The target is a bacterial two-component system response regulator.

Target sequence: MSTEGKKKVLVVEDNPIFSKMLKARLMSAGFEVIIEEDGLTGYNTALKAEPDVILLDLMLPRMDGHKVCRLLKFSSKFQNVPVIILTSRDLEEDAELAKKNGADAFVVKTTRTDVLMGVINTLLSKAELKKNAV

Starting binder sequence: MKKWAKELFEKALEKARREGRRYIEIDADELERLSGSDASLGELVAALLLAAFESDKFSEIPFIAPVGDDPDNVRVRIFIKDPND

Here is the predicted structure of the unmutated complex.
């Protein structure tokens, strides 16, 4: 196990029932978790806290989650930080736009939580390999 | 790459080509049938994604959703890499 402390997950999600459930599951899996409820605070927190992975909802009340994803991935600071779009919208065009904006996965919220955890862990492993290759 | 993943990818790539899709699609039933019954759905999906990430044929973004209203029946879509990349 790592002796450097827990991997840090930033969750940008405005639904408190879903975010509380997700935080509990992530913490029980050994993650440190930060919740932000809108895209602007989510983006600013990513800059300050330097999370290892970001879970980002598209349906945020005042900001397009696609725009947040693009801003994150446009920055060289987050180029190697996985961004997972986690949203209730099951539309192919949203997945295509997420791909275009550099998202690392698109997961619909009704997906089983063990599947989401598998995606998170796989992307963290991939990101670690990229860091070591440079 | 594991043998079962290669077989899944070959079948899925042929289907995507036939249908003109830019992604492959694999469902939970295919994963369970080919990988055996001992692994959880989350473990099967993770193994599939790791195999896809090691391949040079995919752009490495999965699109994952349940099939209809059944959360235990998941659909994994993985975008196919543009041949000009």
């Amino acid at each position: 196990m790592s002796t450097e402390g827990k991997k840090k997950v930033l969750v940008v999600e405005d639904n408190p029932i879903f975010s509380k459930m997700l935080k509990a599951r992530l913490m029980s899996a050994g993650f440190e978790v930060i919740i932000e409820e809108d895209g602007l605070t989510g983006y600013n927190t990513a800059l300050k806290a330097e999370p290892d992975v970001i879970l980002l909802d598209l349906m945020l009340p005042r900001m397009d989650g696609h725009k947040v994803c693009r801003l994150l991935k446009f920055s060289s600071k987050f180029q190697n930080v996985p961004v997972i779009i986690l949203t209730s919208r099951d539309l192919e065009e949203d997945a295509e736009l997420a791909k275009k904006n550099g998202a690392d996965a698109f997961v619909v919220k009704t997906t089983r939580t063990d599947v989401l955890m598998g995606v998170i862990n796989t992307l963290l492993s991939k990101a670690e390999l990229k860091k070591n290759a440079v | 790459m594991k043998k079962w993943a290669k077989e899944l990818f070959e079948k899925a790539l042929e289907k995507a080509r036939r249908e003109g899709r830019r992604y492959i699609e694999i469902d939970a039933d295919e994963l369970e049938r080919l990988s055996g019954s001992d692994a959880s759905l989350g473990e099967l999906v993770a193994a599939l994604l790791l195999a896809a990430f090691e391949s040079d044929k995919f752009s490495e973004i999965p699109f994952i959703a349940p099939v209809g209203d059944d959360p235990d029946n998941v659909r994994v879509r993985i975008f196919i890499k543009d041949p000009n990349d």

All structures and binding outcomes here are computed, not measured.

## Variant 1

Here swapping binder glutamate 60 to lysine and phenylalanine 63 to proline sharply lowers predicted binding. In the starting binder, Glu60 forms a salt bridge with target Lys126, and Phe63 rests on target Ala95 and Phe106. The variant cannot be placed reliably, perhaps because lysine brings repulsion and proline distorts the strand that pairs with the target. The starting binder remains the working design.

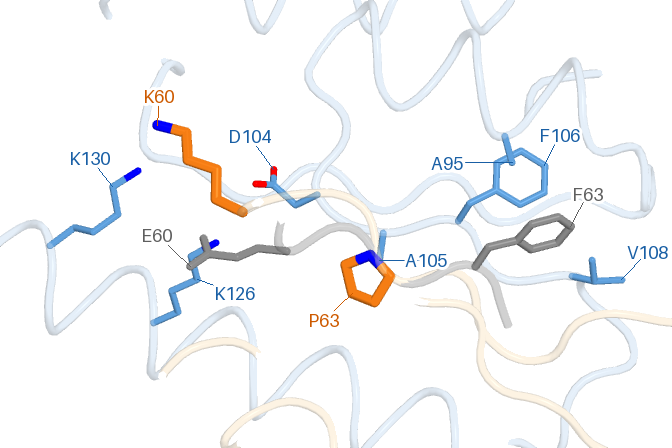
Phenylalanine 63 to proline and glutamate 60 to lysine on the earlier pose, with old side chains gray, new ones orange and target residues, including Phe106 and Lys126, blue. Throughout, dashed lines are the polar contacts of just the one model drawn; the text follows the consensus of the predictions, so the two can differ.

## Variant 2

Our calculations indicate that swapping phenylalanine 63 to methionine and proline 66 to valine favors complex formation. In a shifted pose, flexible Met63 keeps the old contacts and reaches target Ala98, Lys99 and Ala103 through Ala105. Val66 has the backbone NH that proline lacks and hydrogen-bonds with the target backbone at Phe106 and Val108, while binder Ile64 newly pairs with target Asp104. Either swap may contribute, and both enter the working design.

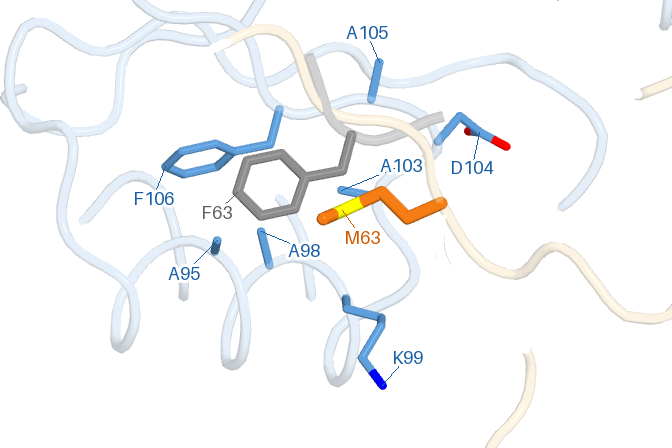
Phenylalanine 63 to methionine among target Ala95, Ala98, Lys99 and Phe106.

## Variant 3

Valine 45 to phenylalanine, alanine 46 to threonine and valine 67 to alanine, versus the working design: a large predicted advantage to the working design. Phe45 still meets target Val115, but Thr46 only grazes target Gly118, and Ala67 nearly loses target Asp90. The bulkier helix residues may prevent a close fit.

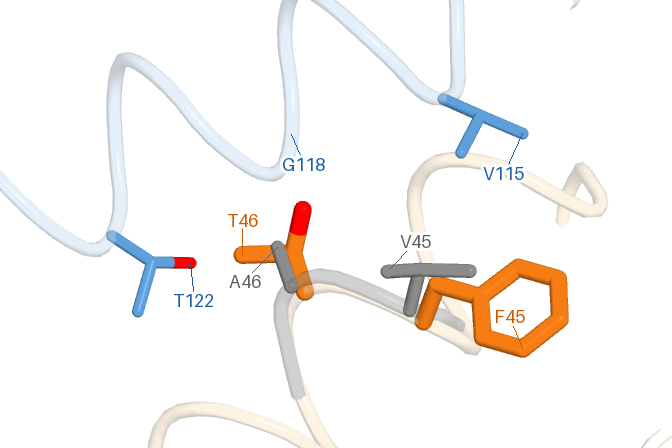
Valine 45 to phenylalanine and alanine 46 to threonine beside target Val115, Gly118 and Thr122.

## Variant 4

Here swapping leucine 49 to threonine and methionine 63 to glutamine greatly weakens modelled binding. Leu49 normally covers target Val119 and Thr122, while Met63 lies between a target helix and strand. No dependable pose emerges, plausibly because both nonpolar contacts turn polar together.

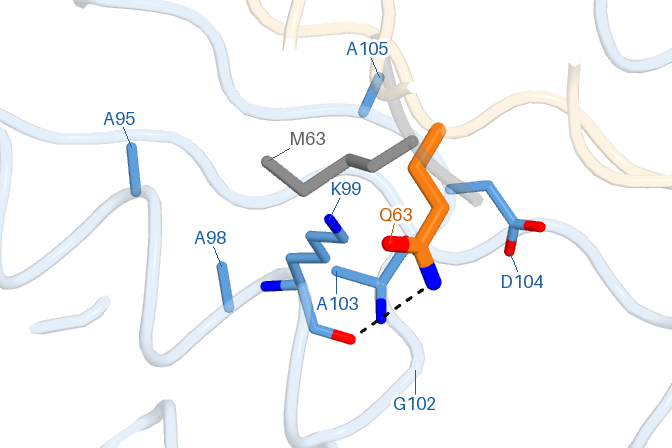
Methionine 63 to glutamine near target Ala95, Ala98 and Ala105.

## Variant 5

Our calculations indicate that swapping valine 66 to glutamate and aspartate 69 to asparagine strongly disfavors the complex. Glu66 hydrogen-bonds to target Thr110 but gives up the backbone pairing and the packing against target Val107 and Val115. Asn69 removes a negative charge near target Asp90, yet any relief seems outweighed by placing a carboxylate at a nonpolar site.

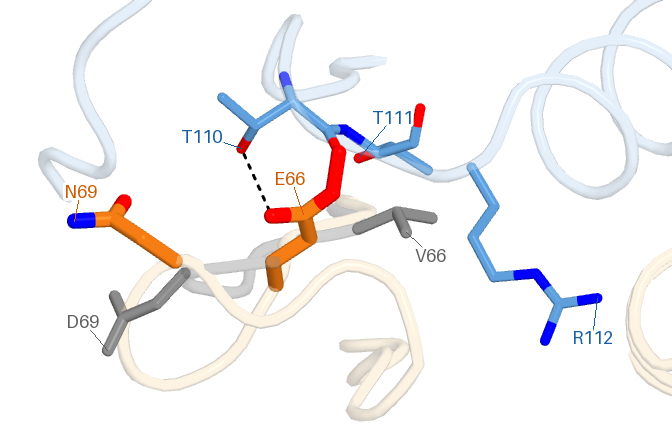
Valine 66 to glutamate and aspartate 69 to asparagine beside target Thr110 and Thr111.

## Variant 6

Phenylalanine 53 to isoleucine, glutamate 54 to arginine and aspartate 70 to phenylalanine: the predicted advantage stays with the working design. The Phe53 ring spans target Thr122, Leu123 and Lys126, whereas Ile53 reaches only the lysine. Position 54 makes no lasting contact either way. Phe70 settles against target Thr110, apparently without making up the loss.

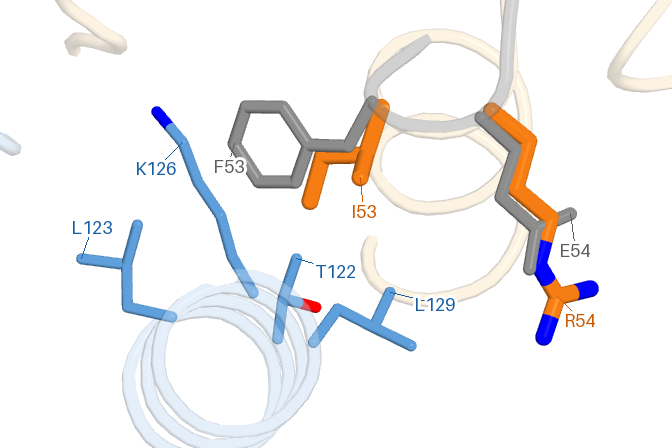
Phenylalanine 53 to isoleucine and glutamate 54 to arginine near target Thr122, Leu123 and Lys126.

## Variant 7

Here swapping leucine 49 to glutamate and alanine 65 to valine lowers predicted binding. Glu49 leaves target Val119 and Thr122 for salt bridges with target Lys126 and Lys130, and Val65 only brushes target Phe106. The pose shifts, and binder Leu41 and Gly42 lose their usual partners. The new charge pairs seem a poor trade for nonpolar packing.

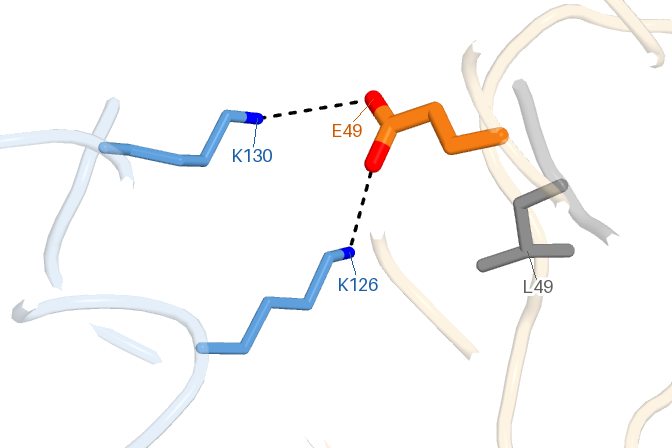
Leucine 49 to glutamate with target Lys126 and Lys130.

## Variant 8

By our calculations, swapping phenylalanine 53 to proline, glutamate 54 to aspartate and valine 67 to asparagine heavily disfavors complex formation. The variant has no trustworthy placement. Proline removes the ring that covers target Leu123 and may break the binder helix, which aspartate also supports less well than glutamate.

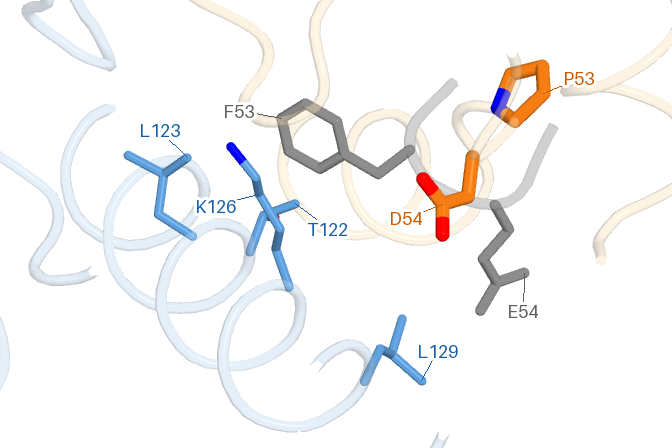
Phenylalanine 53 to proline and glutamate 54 to aspartate on the earlier pose, near target Leu123 and Lys126.

## Variant 9

Leucine 41 to proline and proline 62 to alanine, against the working design: the variant falls behind in computed binding. Pro41 keeps target Arg112 but loses target Val115, while Ala62 still touches target Lys99. The lost leucine packing or a looser loop at 62 could be responsible.

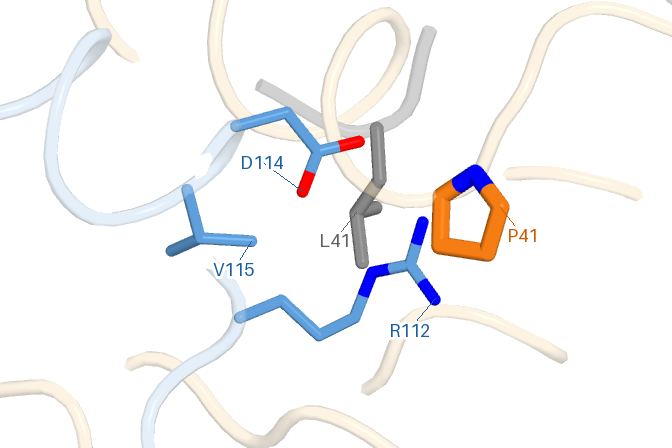
Leucine 41 to proline beside target Arg112, Asp114 and Val115.

## Variant 10

Here swapping leucine 41 to proline and methionine 63 to arginine steeply reduces expected binding. The binder adopts a different pose in which neither residue holds a target contact. Pro41 also appears in the milder loss of variant 9, suggesting that arginine's charge is badly suited to the alanine-lined site of Met63.

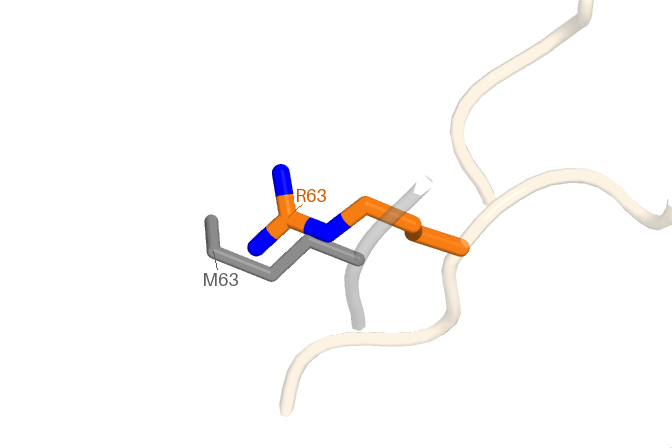
Methionine 63 to arginine in the new pose, with no target residue close enough to draw.

## Variant 11

Our calculations indicate that swapping glycine 42 to valine and alanine 65 to isoleucine strongly disfavors association. In the working design, the Gly42 backbone hydrogen-bonds to target Asp114, and Ala65 lies against target Phe106. No credible complex results, so branched side chains may crowd one or both spots.

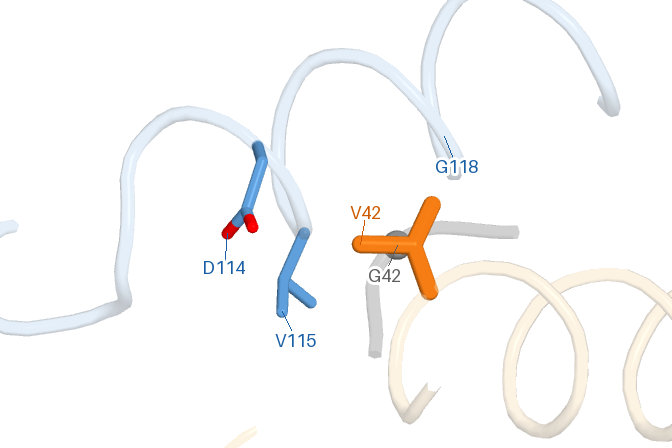
Glycine 42 to valine near target Asp114, Val115 and Gly118.

## Variant 12

Phenylalanine 58 to tyrosine, alanine 65 to aspartate and aspartate 72 to leucine: a wide predicted advantage to the working design. The variant's pose is uncertain. Phe58 has no stable contact to lose and Asp72 only skims target Arg112, so the likeliest cause is the charge that Asp65 would put against target Phe106.

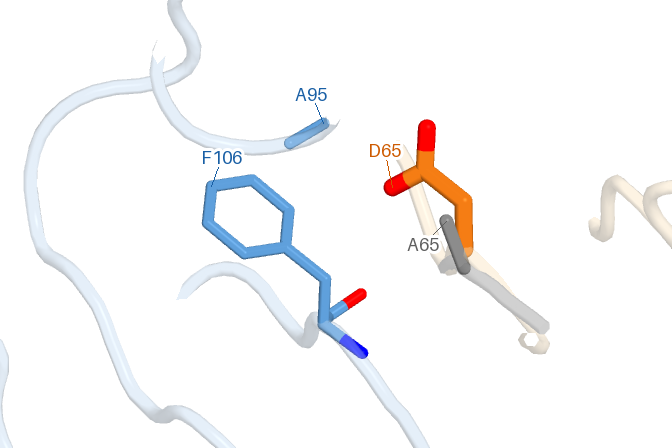
Alanine 65 to aspartate near target Ala95 and Phe106.

## Variant 13

Here swapping valine 45 to isoleucine, methionine 63 to valine and valine 67 to lysine lowers modelled binding. Ile45 keeps target Val115, but Val63 retains only target Phe106, and Lys67 leaves target Asp90. The pose shifts and binder Ile64 unpairs from target Asp104. No single loss can be assigned the blame.

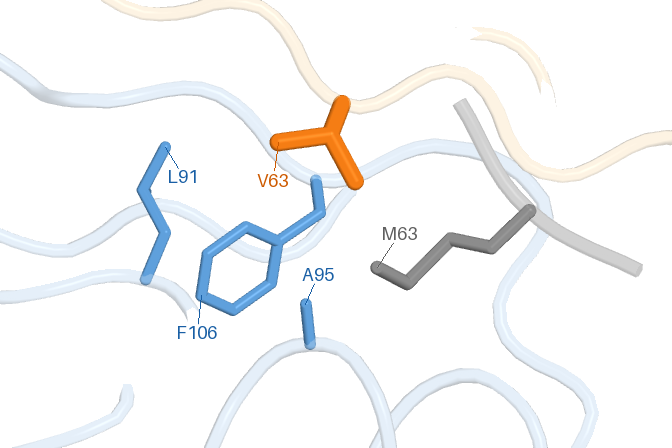
Methionine 63 to valine beside target Leu91, Ala95 and Phe106.

## Variant 14

Our calculations indicate that swapping phenylalanine 53 to glutamine and valine 67 to asparagine disfavors the complex. Like isoleucine before it, Gln53 touches target Lys126 but misses target Thr122 and Leu123, and Asn67 hardly reaches target Asp90. The repeated pattern suggests that this stretch of target helix suits a broad ring.

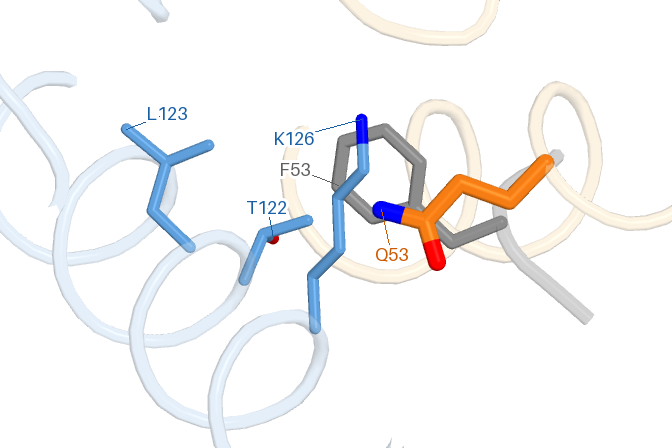
Phenylalanine 53 to glutamine with target Thr122, Leu123 and Lys126.

## Variant 15

Methionine 63 to alanine and valine 66 to proline, versus the working design: roughly a tie in predicted binding, so neither swap is kept. Ala63 touches only target Phe106, and Pro66 trades backbone pairing for packing along target Val108, Thr110 and Thr111. As the pose shifts, binder Glu60 regains its salt bridge and binder Ile61 meets target Lys99 and Ala103, which may compensate. Met63 and Val66 are evidently not the only workable pair.

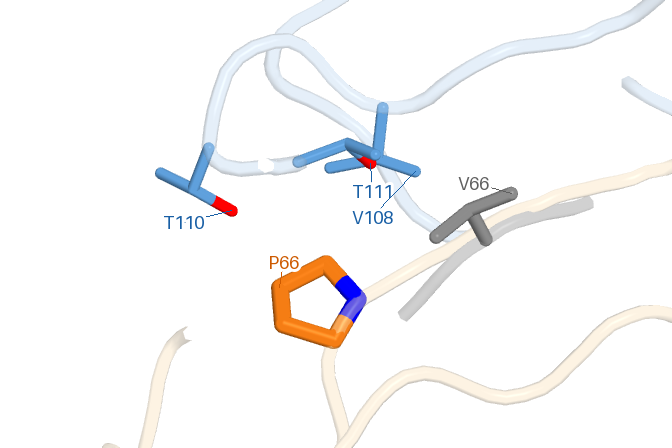
Valine 66 to proline beside target Val108, Thr110 and Thr111.

## Variant 16

Here swapping leucine 49 to phenylalanine, methionine 63 to glutamine and alanine 65 to arginine sharply cuts predicted binding. No reliable pose is found. Both strand positions that touch target Phe106 become polar or charged, and the larger ring may fit poorly against target Val119, but these effects cannot be separated.

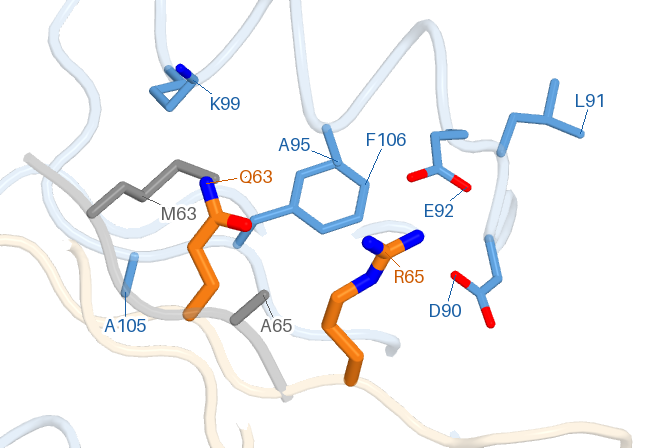
Methionine 63 to glutamine and alanine 65 to arginine on the earlier pose, near target Ala95 and Phe106.

## Variant 17

By our calculations, swapping phenylalanine 58 to tyrosine, proline 62 to tryptophan and glycine 68 to leucine strongly disfavors complex formation. Tyr58 grazes target Lys126, Trp62 keeps target Lys99, and Leu68 replaces a backbone hydrogen bond to target Thr110 with packing. These modest changes do not explain so large a drop.

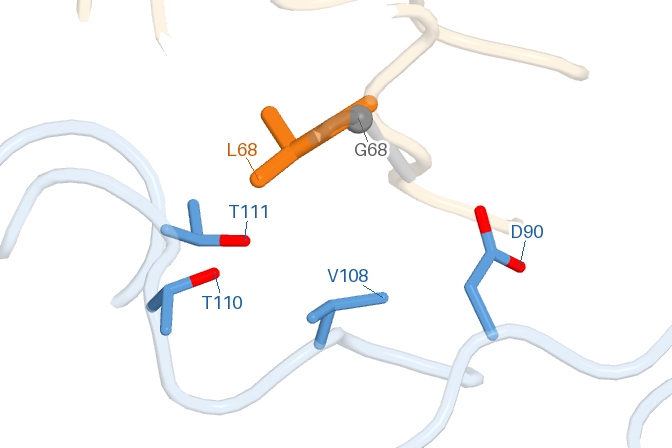
Glycine 68 to leucine near target Asp90 and Thr110.

## Variant 18

Leucine 49 to isoleucine and phenylalanine 79 to tryptophan, versus the working design: predicted advantage to the variant. Ile49 preserves the contacts with target Val119 and Thr122, while the larger Trp79 ring covers target Ala95 as well as Lys99. Binder Val67 gains target Phe106, and the binder backbone at Gly68 hydrogen-bonds to target Asp90. Wider coverage may explain the gain, though neither swap is tested alone. Both carry forward.

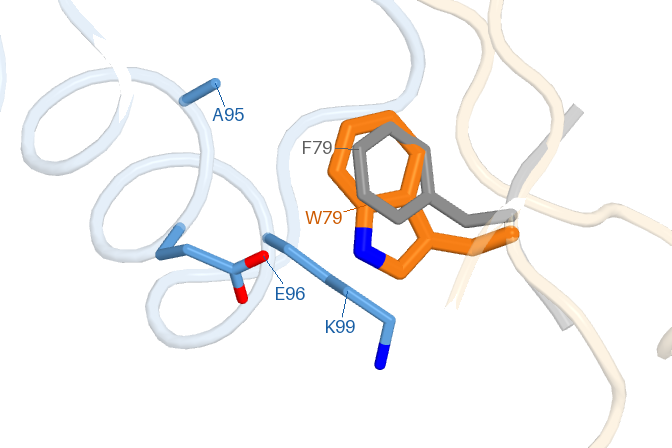
Phenylalanine 79 to tryptophan beside target Ala95, Glu96 and Lys99.

## Variant 19

Here swapping isoleucine 26 to valine, phenylalanine 58 to proline and valine 74 to proline raises predicted binding. None of these positions holds a target contact before or after, although binder Ile64 recovers packing against target Ala105 and Val119 that variant 18 loses. The effect seems indirect, perhaps through prolines stiffening the loops. All three swaps are kept.

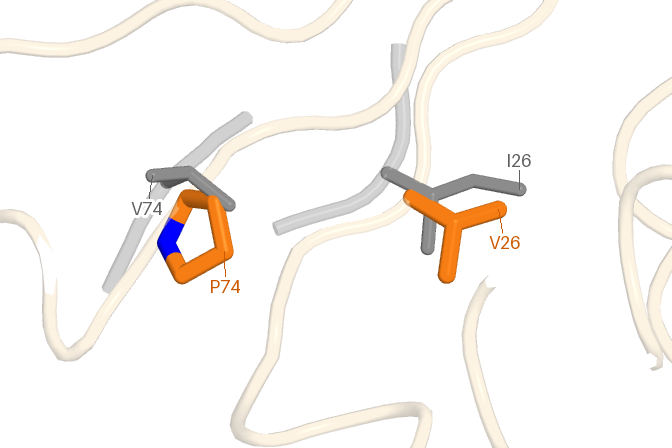
Isoleucine 26 to valine and valine 74 to proline, with no target residue close enough to draw.

## The resulting design

Variant 19 is the best overall, with predicted binding far better than the starting binder's. It combines the swaps of variants 2, 18 and 19.

Final sequence: MKKWAKELFEKALEKARREGRRYIEVDADELERLSGSDASLGELVAALILAAFESDKPSEIPMIAVVGDDPDNPRVRIWIKDPND

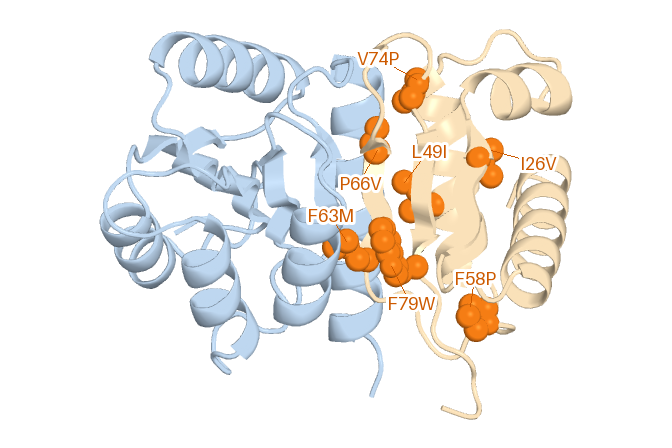
The final complex, with the target pale blue, the binder pale orange and side chains that differ from the start as orange spheres.

## What this target wants

The predictions favor a binder strand that pairs with the target backbone at Asp104, Phe106 and Val108, here through binder Ile64 and Val66. Its side chains are best kept nonpolar: methionine at 63 reaching toward target Ala98, a small alanine at 65, and valine at 66 and 67. Alanine at 63 with proline at 66 does about as well in a shifted pose. Nearby, tryptophan at 79 covers target Ala95 and Lys99.

They also favor a binder helix fitted closely to the target helix from Asp114 to Lys126. On the binder, that means Leu41 and Val45 for nonpolar packing, small residues at 42 and 46, leucine or isoleucine at 49, and phenylalanine at 53.

Since every variant combines swaps, the cautions are inferences. The predictions argue against polar or charged residues at binder positions 49 and 63, glutamate at 66, anything larger at 42 or 65, and losing the ring at 53. Proline accompanies losses at 41, 53 and 63, but a gain at loop positions 58 and 74, which make no steady contact with the target.